# Designing a nanobody against an MmcQ/YjbR family protein

A glutamate stands out from a helix near the C terminus of the target, with other glutamates on the turns to either side. It marks the middle of the site considered here, on an MmcQ/YjbR family DNA-binding protein from a Candidatus Bathyarchaeota archaeon. The binder is a nanobody of 121 residues, numbered sequentially along the chain and not by an antibody scheme. All structures and outcomes are computed predictions, and none has been confirmed by experiment.

Target sequence: MKTTTKKAKLIKIDPRFERVAADYTGDPSVKRGRMFSSENVLSVNGKIFAMLNKGRFVLKLPKERVDQLVSQRLGLNWGPGPRRLMKEWVAIESTKPSWVELAREAYEFVKEPRS

Starting nanobody: EVQLVESGGGLVQAGGSLRLSCAASGRTFNVTSFGWFRQAPGKERTFVARIFIDSGFTYYADSVKGRFTISRDNAKNTVYLQMNSLKPEDTAIYYCAATAGLRGKPPTEYWGQGTQVTVSS

Folding the sequences together gives this model.
Amino acid sequence: MKTTTKKAKLIKIDPRFERVAADYTGDPSVKRGRMFSSENVLSVNGKIFAMLNKGRFVLKLPKERVDQLVSQRLGLNWGPGPRRLMKEWVAIESTKPSWVELAREAYEFVKEPRS
Amino acid sequence: EVQLVESGGGLVQAGGSLRLSCAASGRTFNVTSFGWFRQAPGKERTFVARIFIDSGFTYYADSVKGRFTISRDNAKNTVYLQMNSLKPEDTAIYYCAATAGLRGKPPTEYWGQGTQVTVSS
Repeated sequence: MKTTTKKAKLIKIDPRFERVAADYTGDPSVKRGRMFSSENVLSVNGKIFAMLNKGRFVLKLPKERVDQLVSQRLGLNWGPGPRRLMKEWVAIESTKPSWVELAREAYEFVKEPRS
Repeated sequence: EVQLVESGGGLVQAGGSLRLSCAASGRTFNVTSFGWFRQAPGKERTFVARIFIDSGFTYYADSVKGRFTISRDNAKNTVYLQMNSLKPEDTAIYYCAATAGLRGKPPTEYWGQGTQVTVSS
């Protein structure tokens, strides 16, 4: 049963994220979700690699890459709450680094376990 | 289509060093990353290292971090794996891989034929 429900919460369209998402429309291993807590989520084989969360571009990347981006003041460590920052997650505020290229890094990282 | 040819494998004593090369040719303009993988006898192929073309960022499997370095010749379509402090458990066939993608299409992976590395104790 899901024929009709209350009005769906509006999802903000972010052209920068749409450009990222467009690279994956032909990839059957990639799913795009629209969750209440995150406006847009991209996952590969069930593992999230990129999302738009509270207007920020959030990515799963190797810890060393996260540290590099943070040290360059291009992003901040990210986590599900302010006291729970994750070592392999970064929130990007700037478009100076290419979101498309960073999403590709995240996609490849999430697909291939390091061990 | 991308063709990859590995070279530089061989027999080396434990503690030694070896440098693998991977020459890429063909339609390489869409390549976004190169990687090295290895397959030990009787085991599945596993990830070793990856380099992204545009950012230059590299990352490594935990088992080789600090000992192996992936790099790329800037002129180039050649990727290297410098392997230092080699151990017998590094014995494997080493494969070069390239990932190519066009916007809106699934990425395509290309593989070389592999080069044997044998580390004797």

The central glutamate is target E108, which shares its helix with E101 and E105 and is followed by E112. In the starting model, the nanobody's CDR2 lies against this stretch and the region around target P62, while CDR3 reaches across to target R19, G26 and D27. Every substitution is in the nanobody. Each variant is built on and compared with the reference, meaning the best design so far.

## S55T and K105T

The thing to know about S55T with K105T is that the pair greatly weakens the predicted interaction with the target. In the reference, S55 in CDR2 forms a hydrogen bond with target E105, and K105 in CDR3 only grazes target D23. The variant cannot be placed reliably on the target, so its contacts are unknown. Threonine keeps the hydroxyl of serine but adds a branch close to the backbone. That branch could disturb either loop, and the two effects cannot be separated here.

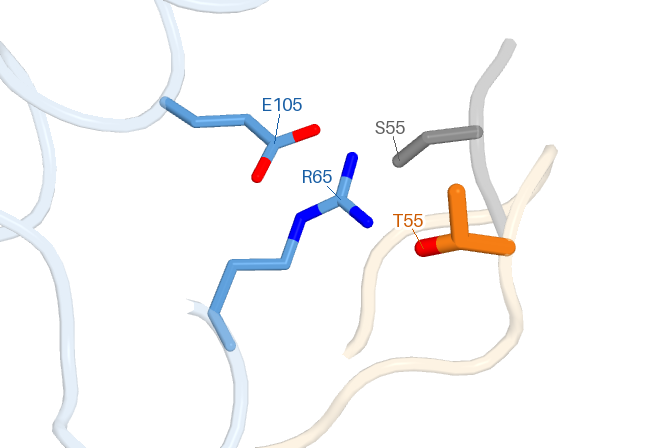
S55T beside target R65 and E105, with the old side chain in gray, the new one in orange and the target's residues in blue. Throughout, dashed lines are the polar contacts of just the one model drawn; the text counts only contacts that most of the models share.

## P106R

P106R is likely a wash for predicted binding. P106 in CDR3 rests against target G26 and D27, whereas the arginine lies against neighboring target P28. Despite its positive charge, it forms no salt bridge with D27. One modest loop contact seems to stand in for another, and the reference keeps its proline.

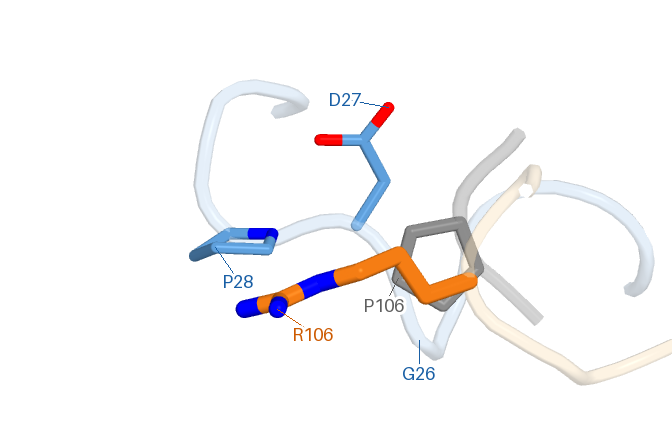
P106R beside target G26, D27 and P28.

## F52Q and G104F

F52Q with G104F sharply weakens modelled binding to the target. The ring of F52 in CDR2 covers target E105 and E108, while G104 in CDR3 just brushes target A22, D23 and T25. No dependable arrangement of the complex emerges after the change. Glutamine may be a poor replacement for a flat ring lying on the carbon stems of glutamates, or phenylalanine may be too bulky for the glycine's place. Neither substitution is kept.

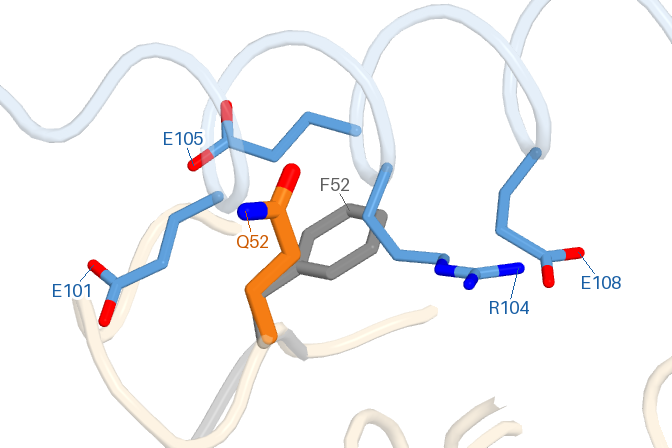
F52Q, overlaid on the reference pose, with target E101, R104, E105 and E108.

## S55N and R103W

The point to note about S55N with R103W is that the computed interaction becomes far weaker. In the reference, binder S55 bonds to target E105, and R103 in CDR3 sits against target R19, a residue of the same charge. Tryptophan removes that pairing of charges, yet the variant has no trustworthy position on the target. The large ring, the longer side chain at position 55 or both could be responsible.

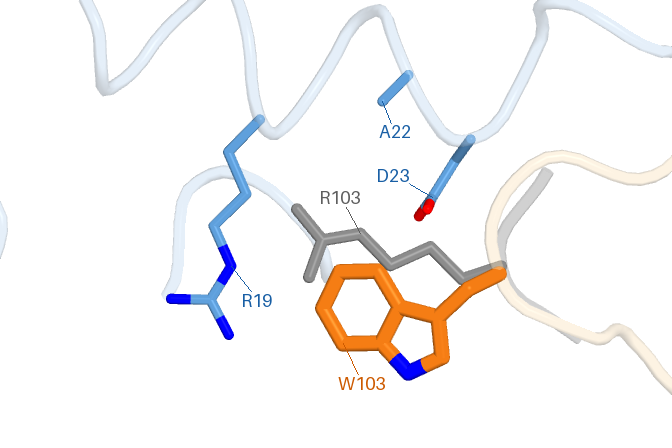
R103W, overlaid on the reference pose, with target R19, A22 and D23.

## R50Q and R103H

R50Q with R103H is likely a major setback, according to the prediction. R50 in CDR2 lies along target E108 and forms a salt bridge with target E112, which neutral glutamine cannot reproduce. Histidine puts a shorter, mostly uncharged side chain where binder R103 meets target R19. The resulting complex is too uncertain to read. Loss of the salt bridge is a plausible cause, though this pair alone cannot establish it.

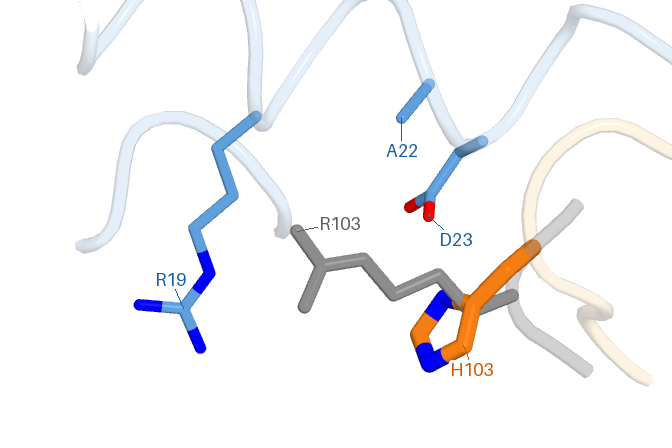
R103H, overlaid on the reference pose, with target R19, A22 and D23.

## K105G

K105G greatly weakens predicted binding to the target. The lysine has only a glancing contact with target D23, which does not explain why the variant loses any clear placement. Position 105 may help shape CDR3, or its positive charge may suit the generally acidic site. Either reading also fits the earlier variant containing K105T, so that loss need not come from S55T. The lysine stays.

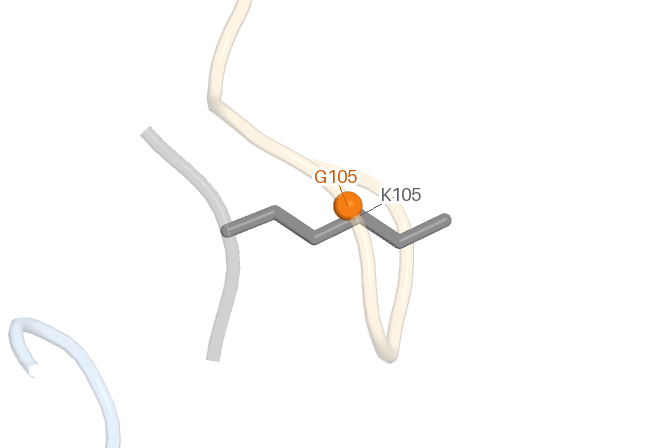
K105G, overlaid on the reference pose, with no target residue near enough to draw.

## F52G and P106I

What matters about F52G with P106I is that the pair leaves the modelled interaction much weaker. Glycine removes the ring that covers target E105 and E108, and isoleucine replaces the proline beside target G26 and D27. The prediction does not settle on a bound arrangement. Both variants lacking F52 fare badly, and position 106 tolerates arginine, so suspicion falls on the missing ring. F52 is not changed alone in either case, however.

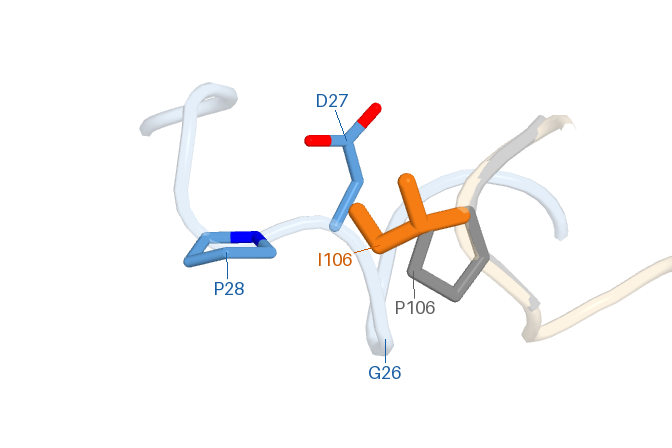
P106I, overlaid on the reference pose, with target G26, D27 and P28.

## Y59W and G104S

Y59W with G104S is likely neutral for computed binding. Y59 in CDR2 leans on target P62 and F109, and tryptophan keeps those contacts while extending to target E108. Serine at position 104 turns a faint approach into a backbone hydrogen bond with target D23. Both positions appear to have some spare room, but the added contacts bring no net benefit and the reference is unchanged.

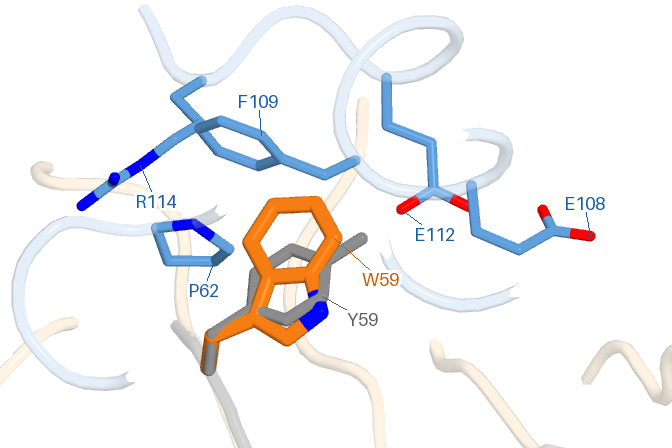
Y59W among target P62, E108, F109, E112 and R114.

## R50N

R50N severely weakens expected binding to the target. Asparagine lacks both the length that lets arginine lie along target E108 and the charge that pairs it with target E112, and the variant finds no reliable seat on the site. This single substitution shows that the prediction depends on R50. It also suggests that R50Q could account for the earlier loss without help from R103H.

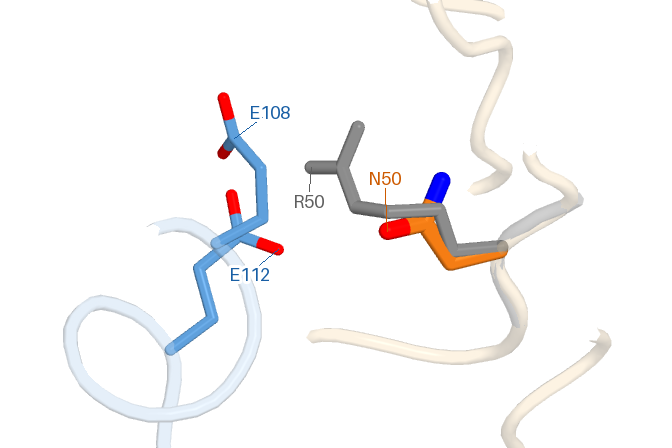
R50N, overlaid on the reference pose, with target E108 and E112.

## T99V

The thing to know about T99V is that it leaves the predicted interaction about where it is. T99 in CDR3 scarcely reaches target E108, and valine, with a methyl in place of the hydroxyl, makes fuller contact with it. Binder E109 also ceases to sit close to that same glutamate. These changes look favorable, so the contacts do not explain the lack of a gain. The threonine is retained.

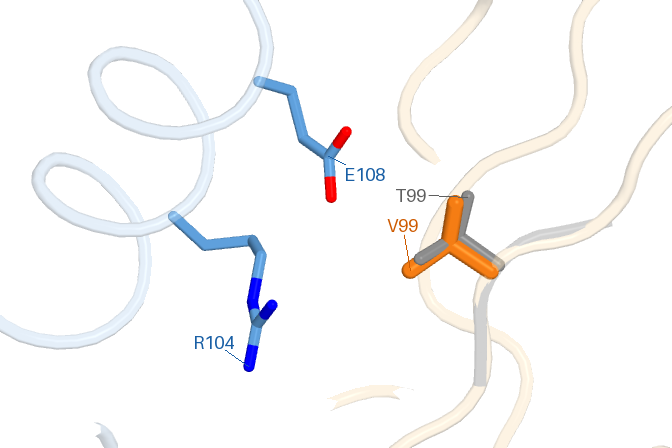
T99V beside target R104 and E108.

## Y59V and R103W

Y59V with R103W is likely a large setback for modelled binding. Valine is probably too short to span target P62 and F109 as tyrosine and tryptophan do, although there is no credible complex in which to check. R103W, next to target R19, now appears in two poor variants and is an equally possible cause. The starting design remains the reference.

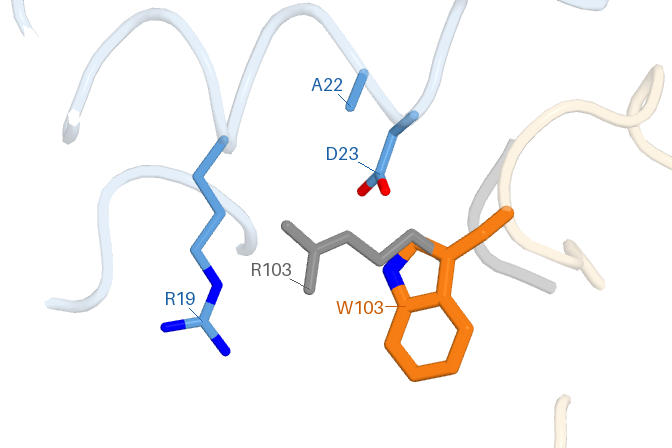
R103W from this variant, overlaid on the reference pose, with target R19, A22 and D23.

## D54S and A100E

D54S with A100E strengthens predicted binding to the target. D54 in CDR2 holds a negative charge close to target E101, whereas serine sits against that glutamate and forms a hydrogen bond with it. Position 100 in CDR3 has no consistent target contact as either alanine or glutamate. Trading repulsion for a hydrogen bond is the more natural explanation, though an indirect effect of A100E cannot be excluded. Both substitutions enter the reference.

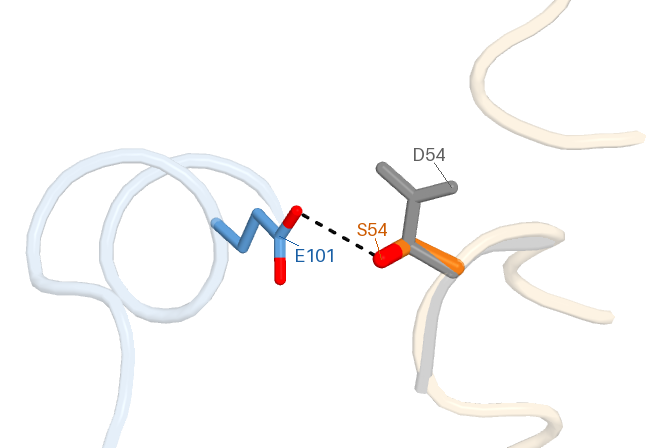
D54S beside target E101.

## T32Y and R103E

The main point about T32Y with R103E is that the pair greatly strengthens the computed interaction. T32 in CDR1 makes no lasting contact, but the longer tyrosine lies against target R104 and E108 and forms a hydrogen bond with E108. At position 103, glutamate replaces the like-charge encounter with target R19 by a salt bridge.

Elsewhere in CDR3, binder G101 gains a backbone hydrogen bond to target R104, and binder P107 comes to rest on target Y24. The gain could reflect the new aromatic contact, the matched charges, a better seated loop or a mixture of these. Both substitutions are carried forward.

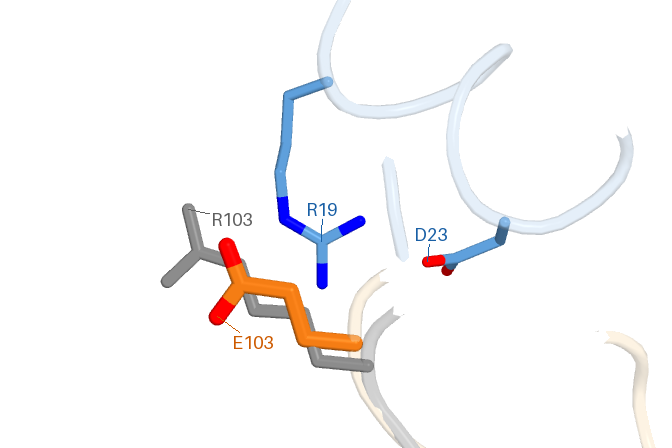
R103E beside target R19 and D23.

## E109R

E109R is likely an improvement in predicted binding. E109 in CDR3 places a negative charge near target E108, while arginine forms salt bridges with both E108 and E112. Around it, binder S33 and T99 gain hydrogen bonds to target E108, and framework F47 shifts from target E112 to R114. Reversing the charge appears to turn repulsion into attraction at the center of the site. This variant becomes the reference.

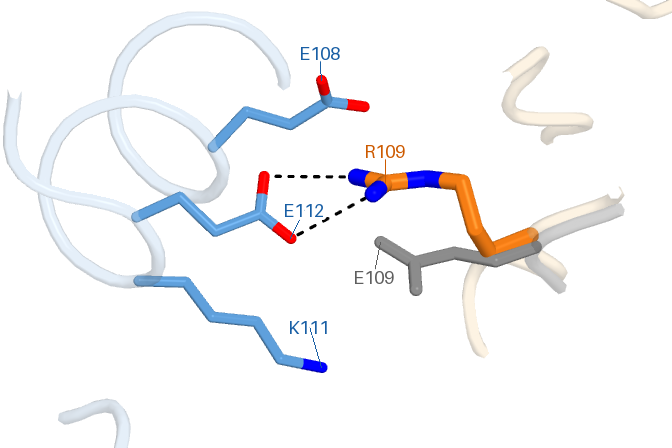
E109R beside target E108, K111 and E112.

## E103K

E103K leaves modelled binding to the target essentially unchanged. Lysine still lies against target R19, but the salt bridge gives way to a pair of positive charges. That bridge therefore seems to contribute little in this reference, perhaps because water screens the charges. The result hints that T32Y supplies much of the earlier joint gain, without isolating it. The reference keeps E103.

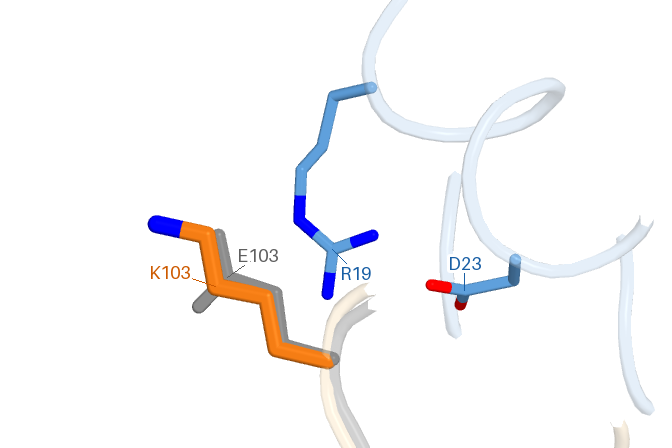
E103K beside target R19 and D23.

## G104P

The thing to know about G104P is that it weakens the predicted interaction with the target. In the current reference, G104 makes a backbone hydrogen bond to target D23, whereas proline merely skims A22 and D23. Binder G101 also loses its backbone hydrogen bond to target R104, and binder E103 ends up near the similarly charged target D23. Proline has no amide hydrogen and restricts the backbone, so it probably distorts a loop that can accommodate serine. The glycine stays.

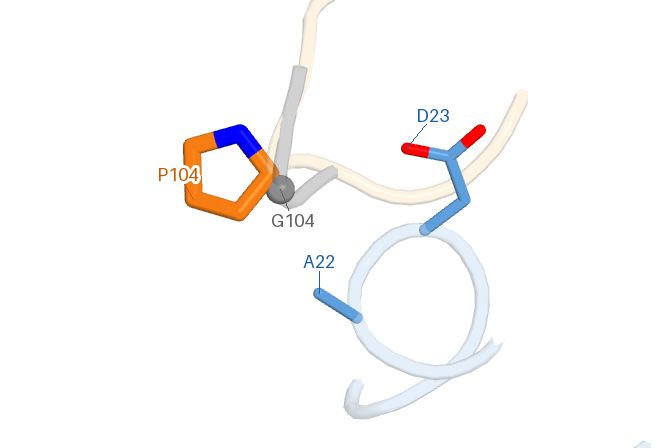
G104P beside target A22 and D23.

## The resulting design

The best design overall carries T32Y, D54S, A100E, R103E and E109R. It is predicted to bind far better than the starting nanobody, and its interface is modelled with confidence.

Final nanobody: EVQLVESGGGLVQAGGSLRLSCAASGRTFNVYSFGWFRQAPGKERTFVARIFISSGFTYYADSVKGRFTISRDNAKNTVYLQMNSLKPEDTAIYYCAATEGLEGKPPTRYWGQGTQVTVSS

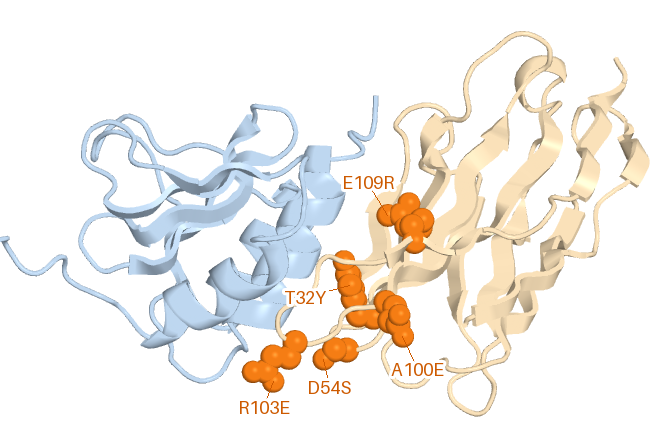
The whole final complex, with the target in pale blue, the nanobody in pale orange and the side chains that differ from the start as orange spheres.

## What this target wants from a binder

The predictions favor a binder that meets the target's row of glutamates with positive charges, hydroxyls and aromatic rings. Arginines at binder positions 50 and 109 pair with target E108 and E112, and each is supported by a single substitution. Binder Y32, S33 and T99 add hydrogen bonds to E108, while small serines at 54 and 55 serve target E101 and E105. Aromatic side chains at 32, 52 and 59 appear to provide the broad contacts, though the evidence for them, as for positions 54 and 55, comes from paired changes.

In CDR3, the predictions favor keeping K105 despite its slight contact, along with glycine or serine at 104. Position 103 accepts either charge, and 106 accepts proline or arginine. They argue against acidic side chains facing target E101 or E108, a short neutral residue at 50, proline at 104 and glycine at 105. Removing the rings at 52 or 59, or adding rings at 103 or 104, also warrants caution, since every variant that does so is predicted to bind far worse.